Biochemist: A leucine on one of the target's helices sits amid the starting binder's hydrophobic side chains. The target is a response regulator transcription factor from Paenibacillus, possibly just one domain, and the binder is an 80-residue minibinder.

Target: MDDRHVKILVVEDDNEINKLLCEIITHSGYVPQPAYSGTEALLYLATEQEWSMVLLDLMLPGLSGEEMLQQLGPNRQLPVIIISAKGEQQTKVSVLRMGADDYITKPFDVEEVSARIDIHLGRYRRAVAPDPIRELTYK

Starting binder: MTEEEKRKLIEYADDMIEEMRRLVFEEGLEVDEEYLEELKEEVREEVRKKGVKDEEKVDKIAEILANVLKNLYEKRKKQQ

Backbone model:
């Protein structure tokens, strides 16, 4: 990973939960961008570049989180972590089959959210001694 | 884009998606590739009016909204 900012889109209609997720992202050293609806999130994804991750609530008004995930598709280079109150096992399997990279049930643990973000950004194994010189990815 | 321009774009997209749901699920709209291409051109023109100057972004927004319609139509067909 180079020194550029990691920008994470946070899609959550509850203002207090969105704020908490953004604070977790900021404390992890990344840059949050809140979106309070699926439509707003899609437009940001279309019009702004260099997204590193999406945190996505399934329970959104209007365009639902499942519809958002369907729009993003399974063959993207953009990690998507689902964070939602819909924690039933069938829902988790369904969204993972739709291409979600992880699923966290509300209410969530701040440290768990932070750790899962780092895992999907490929940083958990580099937290000890990150190399600021960008290494070429051979994978 | 200014914050007001972004807000108006979001409102346009929300209104469009709500209309798509009505057309697909209440009015029985039939969607084919010609309809999707016509929709994309309409979206491009409206998005430009809302202040999006980058044609690549205009195209991406049109593609995304057309894909929303396509997915709604496919969902209706699976429910039949």
């Amino acid at each position: 990973m180079d020194d550029r900012h990691v920008k994470i889109l946070v899609v959550e209609d509850d203002n207090e939960i969105n704020k908490l997720l953004c604070e977790i992202i900021t404390h992890s050293g990344y840059v949050p961008q809140p979106a309070y609806s699926g439509t707003e999130a899609l437009l940001y994804l279309a019009t702004e570049q260099e997204w590193s991750m999406v945190l996505l609530d399934l329970m959104l008004p209007g365009l639902s989180g499942e519809e958002m995930l369907q729009q993003l598709g399974p063959n993207r280079q953009l990690p998507v972590i689902i964070i939602s109150a819909k924690g039933e096992q069938q829902t988790k399997v369904s969204v993972l089959r739709m291409g979600a990279d992880d699923y966290i049930t509300k209410p969530f643990d701040v440290e768990e959210v932070s750790a899962r973000i780092d895992i999907h950004l490929g940083r958990y194994r580099r937290a000890v001694a990150p190399d600021p010189i960008r290494e070429l990815t051979y994978k | 884009m200014t914050e007001e321009e972004k807000r108006k774009l979001i409102e346009y997209a929300d209104d469009m998606i709500e209309e798509m749901r009505r057309l697909v699920f209440e009015e029985g709209l039939e969607v084919d590739e010609e309809y999707l291409e016509e929709l994309k051109e309409e979206v491009r023109e409206e998005v430009r009016k809302k202040g999006v100057k980058d044609e690549e972004k205009v195209d991406k927004i049109a593609e995304i909204l057309a894909n929303v319609l396509k997915n709604l139509y496919e969902k209706r067909k699976k429910q039949q």

Structural biologist: That leucine is the target's Leu43, and the binder faces the site with its first and third helices. All structures and binding outcomes here are computed, not measured.

Biochemist: Take A13V in the binder's first helix, where Ala13 only grazes the target's Thr39 and Leu43. Worth it?

Structural biologist: Probably not; binding is predicted to fall sharply. Valine rests against both residues, but binder Val68 loses target Gln71. The extra bulk may shift the binder out of position.

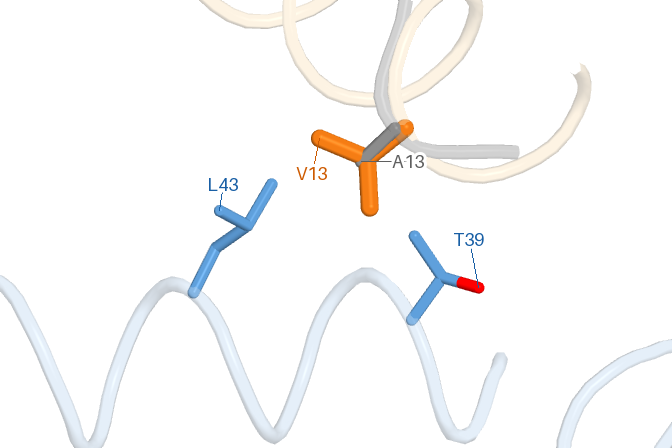
A13V beside target Thr39 and Leu43, with the old side chain gray, the new one orange and the target's residues blue. The close-ups each come from a single predicted structure, whose polar contacts are dashed; the discussion ignores those that don't recur across predictions.

Biochemist: Binder Ile61, in the third helix, lies against target Leu43 and Thr47. Does I61L push affinity up or down?

Structural biologist: Down, by prediction. Leucine keeps both partners and adds Ala46, so the contacts alone don't explain it. Isoleucine's shape may simply fit better.

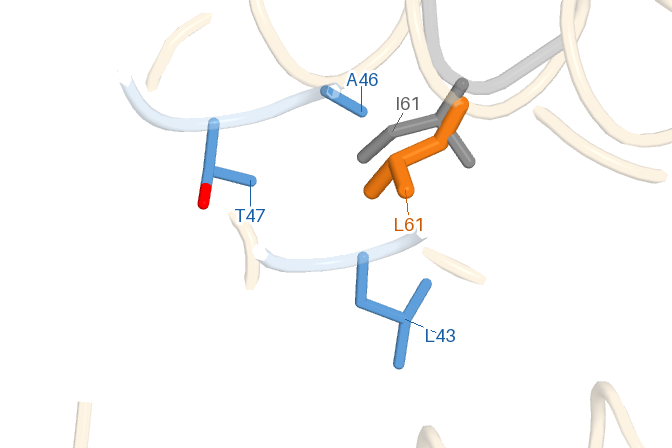
I61L with target Leu43, Ala46 and Thr47.

Biochemist: On the same helix, Lys57 leans on target Thr47 and hydrogen-bonds to its backbone. Which way, if any, does K57M move binding?

Structural biologist: Steeply downward in the model. Methionine still touches Thr47 but has no amino group to donate the hydrogen bond, which probably accounts for some of the loss.

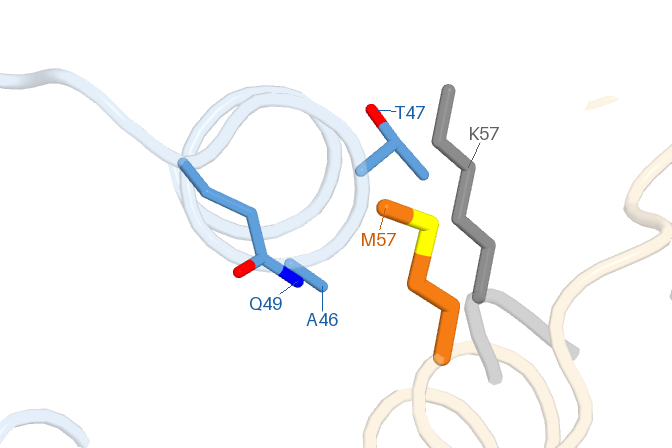
K57M with target Ala46, Thr47 and Gln49.

Biochemist: Asp14, in the binder's first helix, touches and hydrogen-bonds to target Thr39. Is the D14S variant tighter or looser than the parent sequence?

Structural biologist: Looser, it is predicted. Serine hardly reaches Thr39, and the bond is gone. Being polar seems insufficient if the side chain is too short.

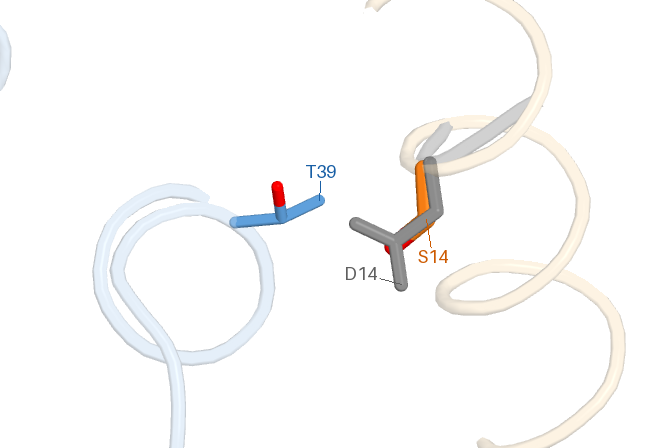
D14S with target Thr39.

Biochemist: Further along, binder Arg21 forms a salt bridge with target Glu67 and a hydrogen bond to the backbone of Gly62, in a loop. Is R21H harmful or helpful?

Structural biologist: Neither, in the prediction, so arginine stays. Histidine trades those interactions for a hydrogen bond to Glu67. Binder Ile17 gains target Leu63 while Val68 loses Gln71, and the changes may roughly cancel.

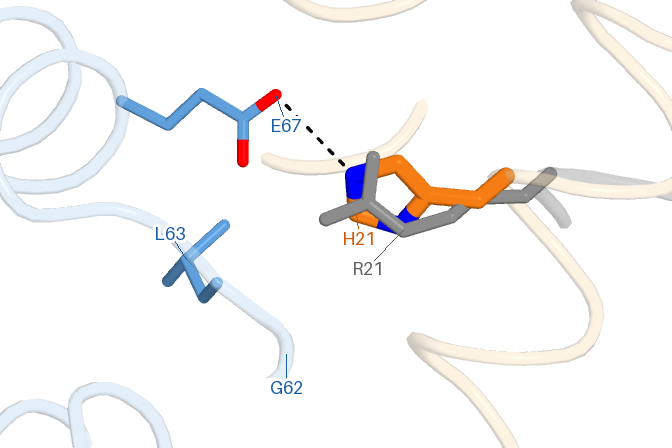
R21H with target Gly62, Leu63 and Glu67.

Biochemist: Leu9, early in the binder's first helix, sits against target Leu43. Is L9Y worth making?

Structural biologist: Probably not; weaker binding is expected. Tyrosine keeps Leu43, and binder Met1 now touches it too, but binder Ile10 loses Leu43 and Ile61 loses Thr47. The ring seems to unsettle the neighboring hydrophobic contacts.

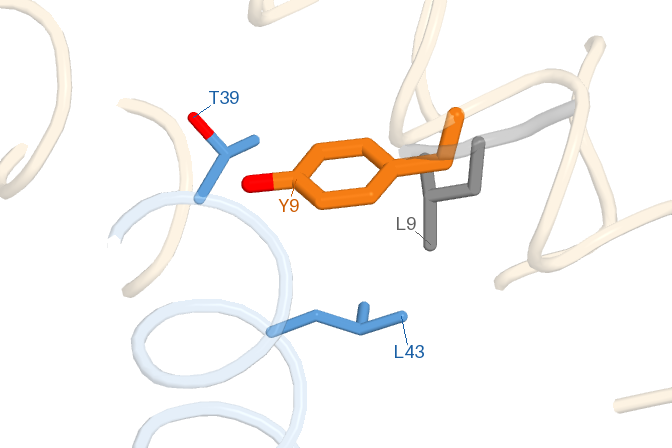
L9Y with target Thr39 and Leu43.

Biochemist: Ile17, on that same helix, contacts target Thr39. Does I17V raise or lower affinity?

Structural biologist: Neither, the model suggests, and isoleucine is kept. Valine touches target Leu63 instead of Thr39, and binder Val68 loses Gln71. The position appears to tolerate a slightly smaller hydrophobic residue.

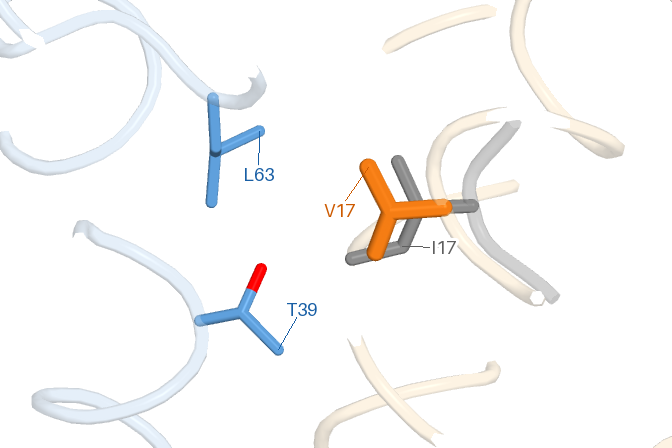
I17V with target Thr39 and Leu63.

Biochemist: Leu72, in the binder's third helix, just brushes target Glu67. In what direction does L72E take binding?

Structural biologist: Downward, as computed. It puts a negative charge beside Glu67, and repulsion is a likely cause. Binder Ile64 also loses target Ala46, and Asn71 loses Gln70.

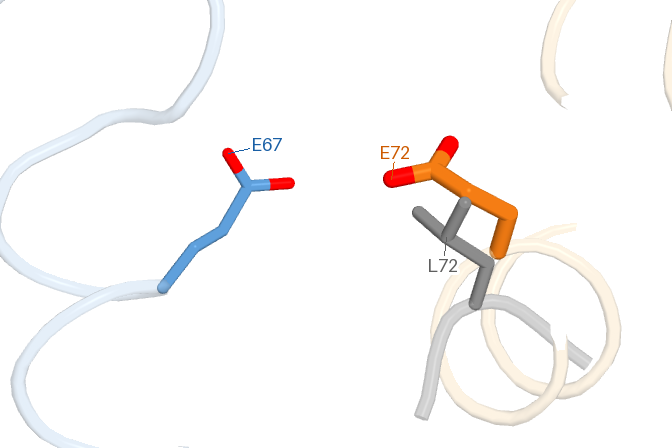
L72E with target Glu67.

Biochemist: Back to binder Lys57, with its hydrogen bond to the target's Thr47 backbone. Is K57R tighter or looser?

Structural biologist: Looser in the prediction, though less drastically than methionine. Arginine keeps the charge and touches Thr47, yet it too misses the bond. Lysine's reach and geometry seem to matter beyond its charge.

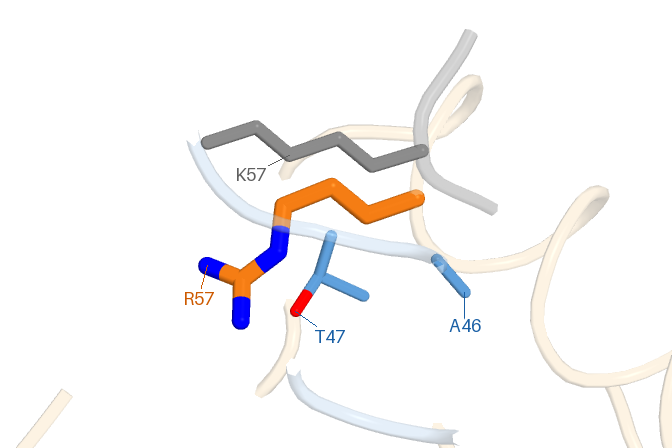
K57R with target Ala46 and Thr47.

Biochemist: Asn67, in the binder's third helix, rests on target Gln71 and hydrogen-bonds to it. Does N67V help or harm?

Structural biologist: It is predicted to harm. Valine holds the contact but cannot form the bond. That may be the cost in this parent sequence, along with valine's weak preference for helices.

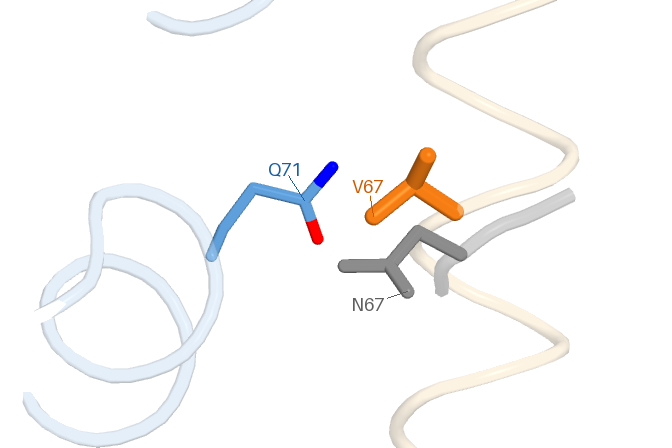
N67V with target Gln71.

Biochemist: On that helix, Lys60 lies against target Ala46. Is K60W worthwhile?

Structural biologist: Probably not; a large drop in binding is predicted. Tryptophan reaches target Leu45 as well as Ala46, but binder Ile61 loses Thr47, Ile64 loses Ala46 and Asn71 loses Gln70. The rigid ring may lever the helix away.

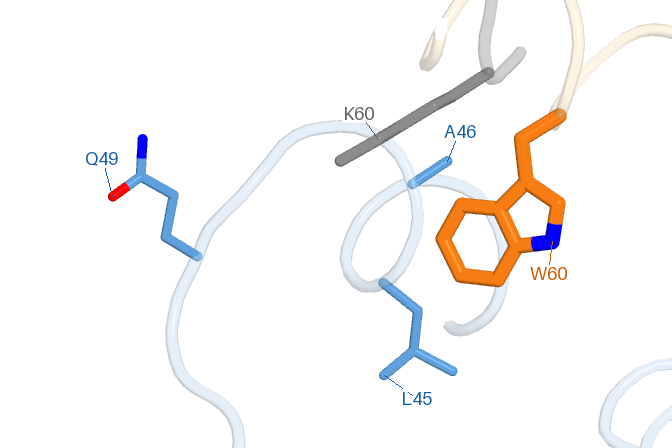
K60W with target Leu45, Ala46 and Gln49.

Biochemist: Binder Arg21 still links target Gly62 and Glu67. Would R21Y send affinity up or down?

Structural biologist: Down, according to the model. Tyrosine hydrogen-bonds to Glu67 but gives up the salt bridge and Gly62. Histidine does likewise without a penalty, so that alone is no explanation. Tyrosine's size may contribute, as may the absence of the new Leu63 contact seen in the histidine variant.

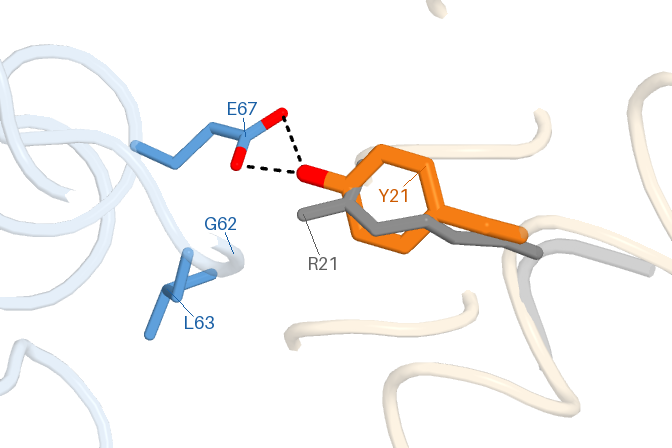
R21Y with target Gly62, Leu63 and Glu67.

Biochemist: What about I61R, at the binder isoleucine that meets target Leu43 and Thr47? Which way does binding go?

Structural biologist: Far downward, by prediction. Arginine retains Leu43 but loses Thr47. A long, charged side chain is probably a poor match for this largely nonpolar patch.

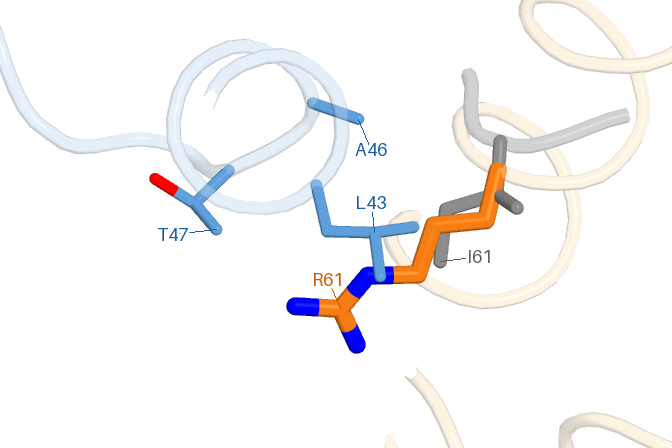
I61R with target Leu43, Ala46 and Thr47.

Biochemist: And I61M, against the same Leu43 and Thr47? Tighter or looser than the parent sequence?

Structural biologist: Predicted looser, though not as badly as arginine. Like leucine, methionine keeps both contacts and adds Ala46 without benefit. I infer that the position prefers a nonpolar residue, particularly one with isoleucine's branch near the backbone.

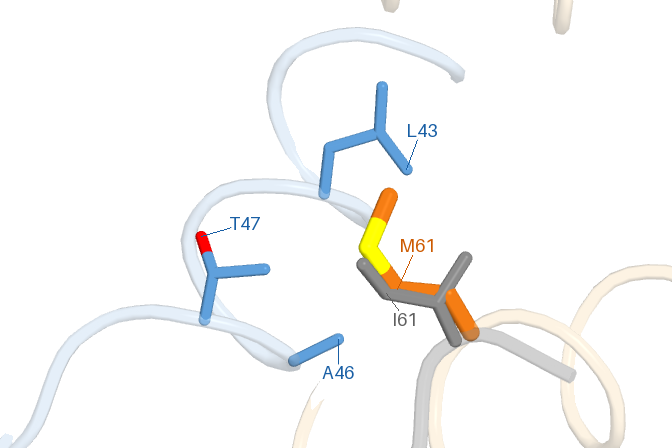
I61M with target Leu43, Ala46 and Thr47.

Biochemist: R21Q is another replacement for the binder arginine that bonds to target Gly62 and Glu67. Harmful or helpful?

Structural biologist: Very harmful, the prediction says. Glutamine makes only glancing contact with either, and binder Val68 loses target Gln71. Unlike histidine and tyrosine, it forms no bond to Glu67, which may be why it fares worst of them.

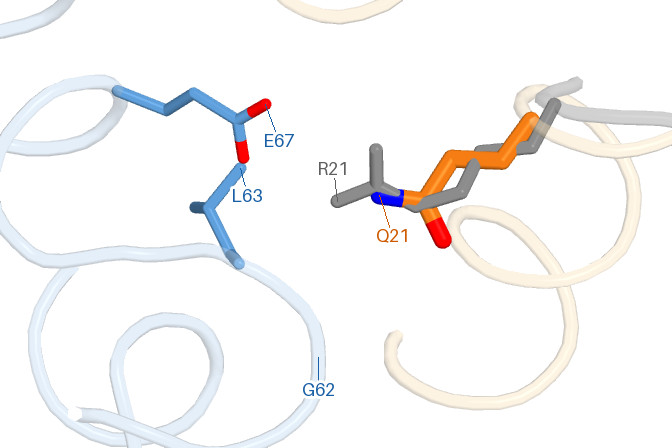
R21Q with target Gly62, Leu63 and Glu67.

Biochemist: Binder Leu72 has only that faint contact with target Glu67. Is L72F worth it?

Structural biologist: Probably, yes. A gain in binding is predicted, and this variant becomes the parent sequence. Phenylalanine reaches Leu63 in the target's loop, plausibly covering nonpolar surface that leucine leaves open.

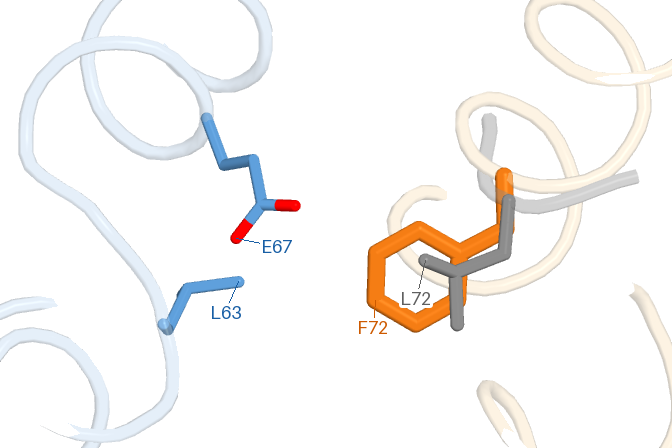
L72F with target Leu63 and Glu67.

Biochemist: In this parent sequence, third-helix Ile64 contacts target Leu42 and Ala46, and has a backbone hydrogen bond with target Gln71. Does I64A push affinity up or down?

Structural biologist: Up, as modelled, so it is carried forward with Phe72. Alanine gives up Ala46 but keeps Leu42 and the hydrogen bond, while binder Val68 gains target Leu63. Less bulk may let the helix settle toward the loop, and alanine also suits helices well.

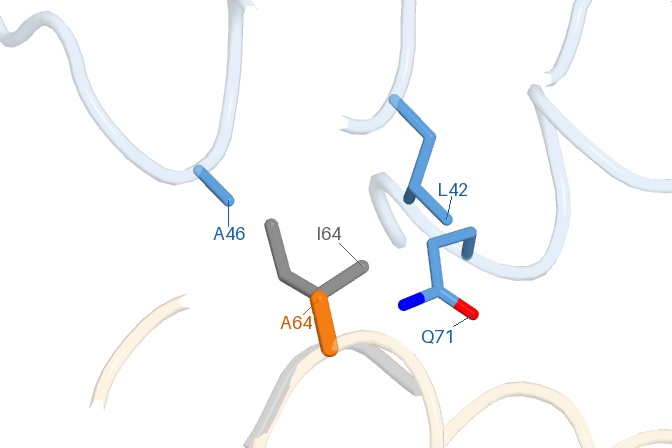
I64A with target Leu42, Ala46 and Gln71.

Biochemist: Binder Phe72 now lies against target Leu63 and Glu67. Where does F72K move binding?

Structural biologist: Sharply downward in the prediction. Lysine forms a salt bridge with Glu67, but binder Arg21 loses its own. Leu63 loses contact with both position 72 and binder Ile17, and Ala64's bond to target Gln71 disappears. Binder Val68 gains Leu42 and Gln71, evidently too little to compensate. Lysine seems to compete with Arg21 while giving up the nonpolar contact.

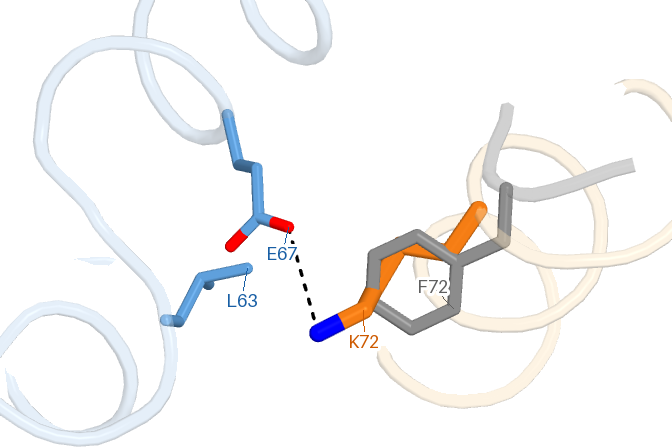
F72K with target Leu63 and Glu67.

Biochemist: Binder Asn67 now touches target Gln71 without a hydrogen bond. Is the N67F variant tighter or looser?

Structural biologist: Neither; predicted affinity is about that of the parent sequence, so asparagine remains. Phenylalanine also rests on Gln71. Unlike the valine replacement, it has no hydrogen bond to lose, which may explain the tolerance, though the differing parent sequences cloud the comparison.

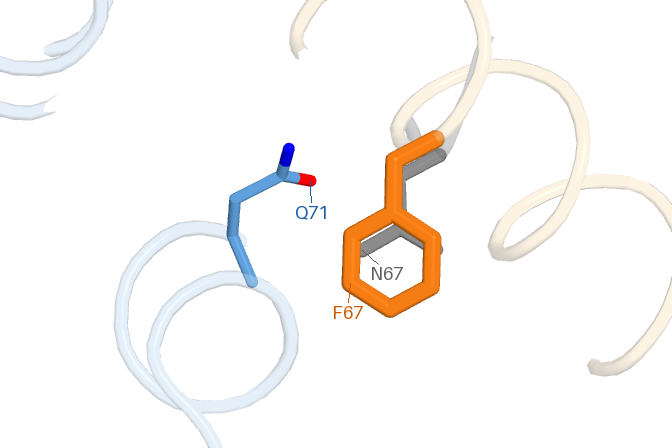
N67F with target Gln71.

Biochemist: Which design comes out best overall?

Structural biologist: The one carrying L72F and I64A. It is predicted to bind far better than the starting design, and its interface is modelled with confidence.

Final binder: MTEEEKRKLIEYADDMIEEMRRLVFEEGLEVDEEYLEELKEEVREEVRKKGVKDEEKVDKIAEALANVLKNFYEKRKKQQ

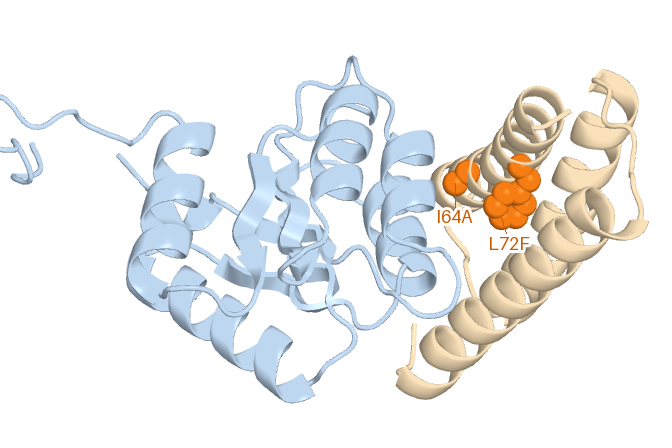
The final complex, with the target pale blue, the binder pale orange and the side chains changed from the start, Ala64 and Phe72, as orange spheres.

Biochemist: So what does this target want from a binder?

Structural biologist: The predictions favor closely fitted nonpolar side chains around the target's Leu43, supplied by binder Leu9, Ile10, Ala13 and Ile61, with isoleucine preferred at 61. Around the target's Leu63, they favor binder Ile17, Val68 and an aromatic Phe72, together with a small Ala64 against target Leu42.

Among the binder's polar residues, they favor Asp14 for its hydrogen bond to target Thr39, and Arg21 for target Gly62 and Glu67, although histidine does about as well in the starting design. Lys57 and Lys60 are favored beside target Thr47 and Ala46, though Lys57's hydrogen bond is absent from the final model. Binder Asn67 and Asn71 meet the target's glutamines, and position 67 can also take phenylalanine.

They argue against added bulk at binder positions 9, 13 and 60, a shorter side chain at 14, glutamine or tyrosine at 21, arginine at 61 and either charge at 72. A new contact tends to bring no predicted gain when it comes at the expense of several existing ones.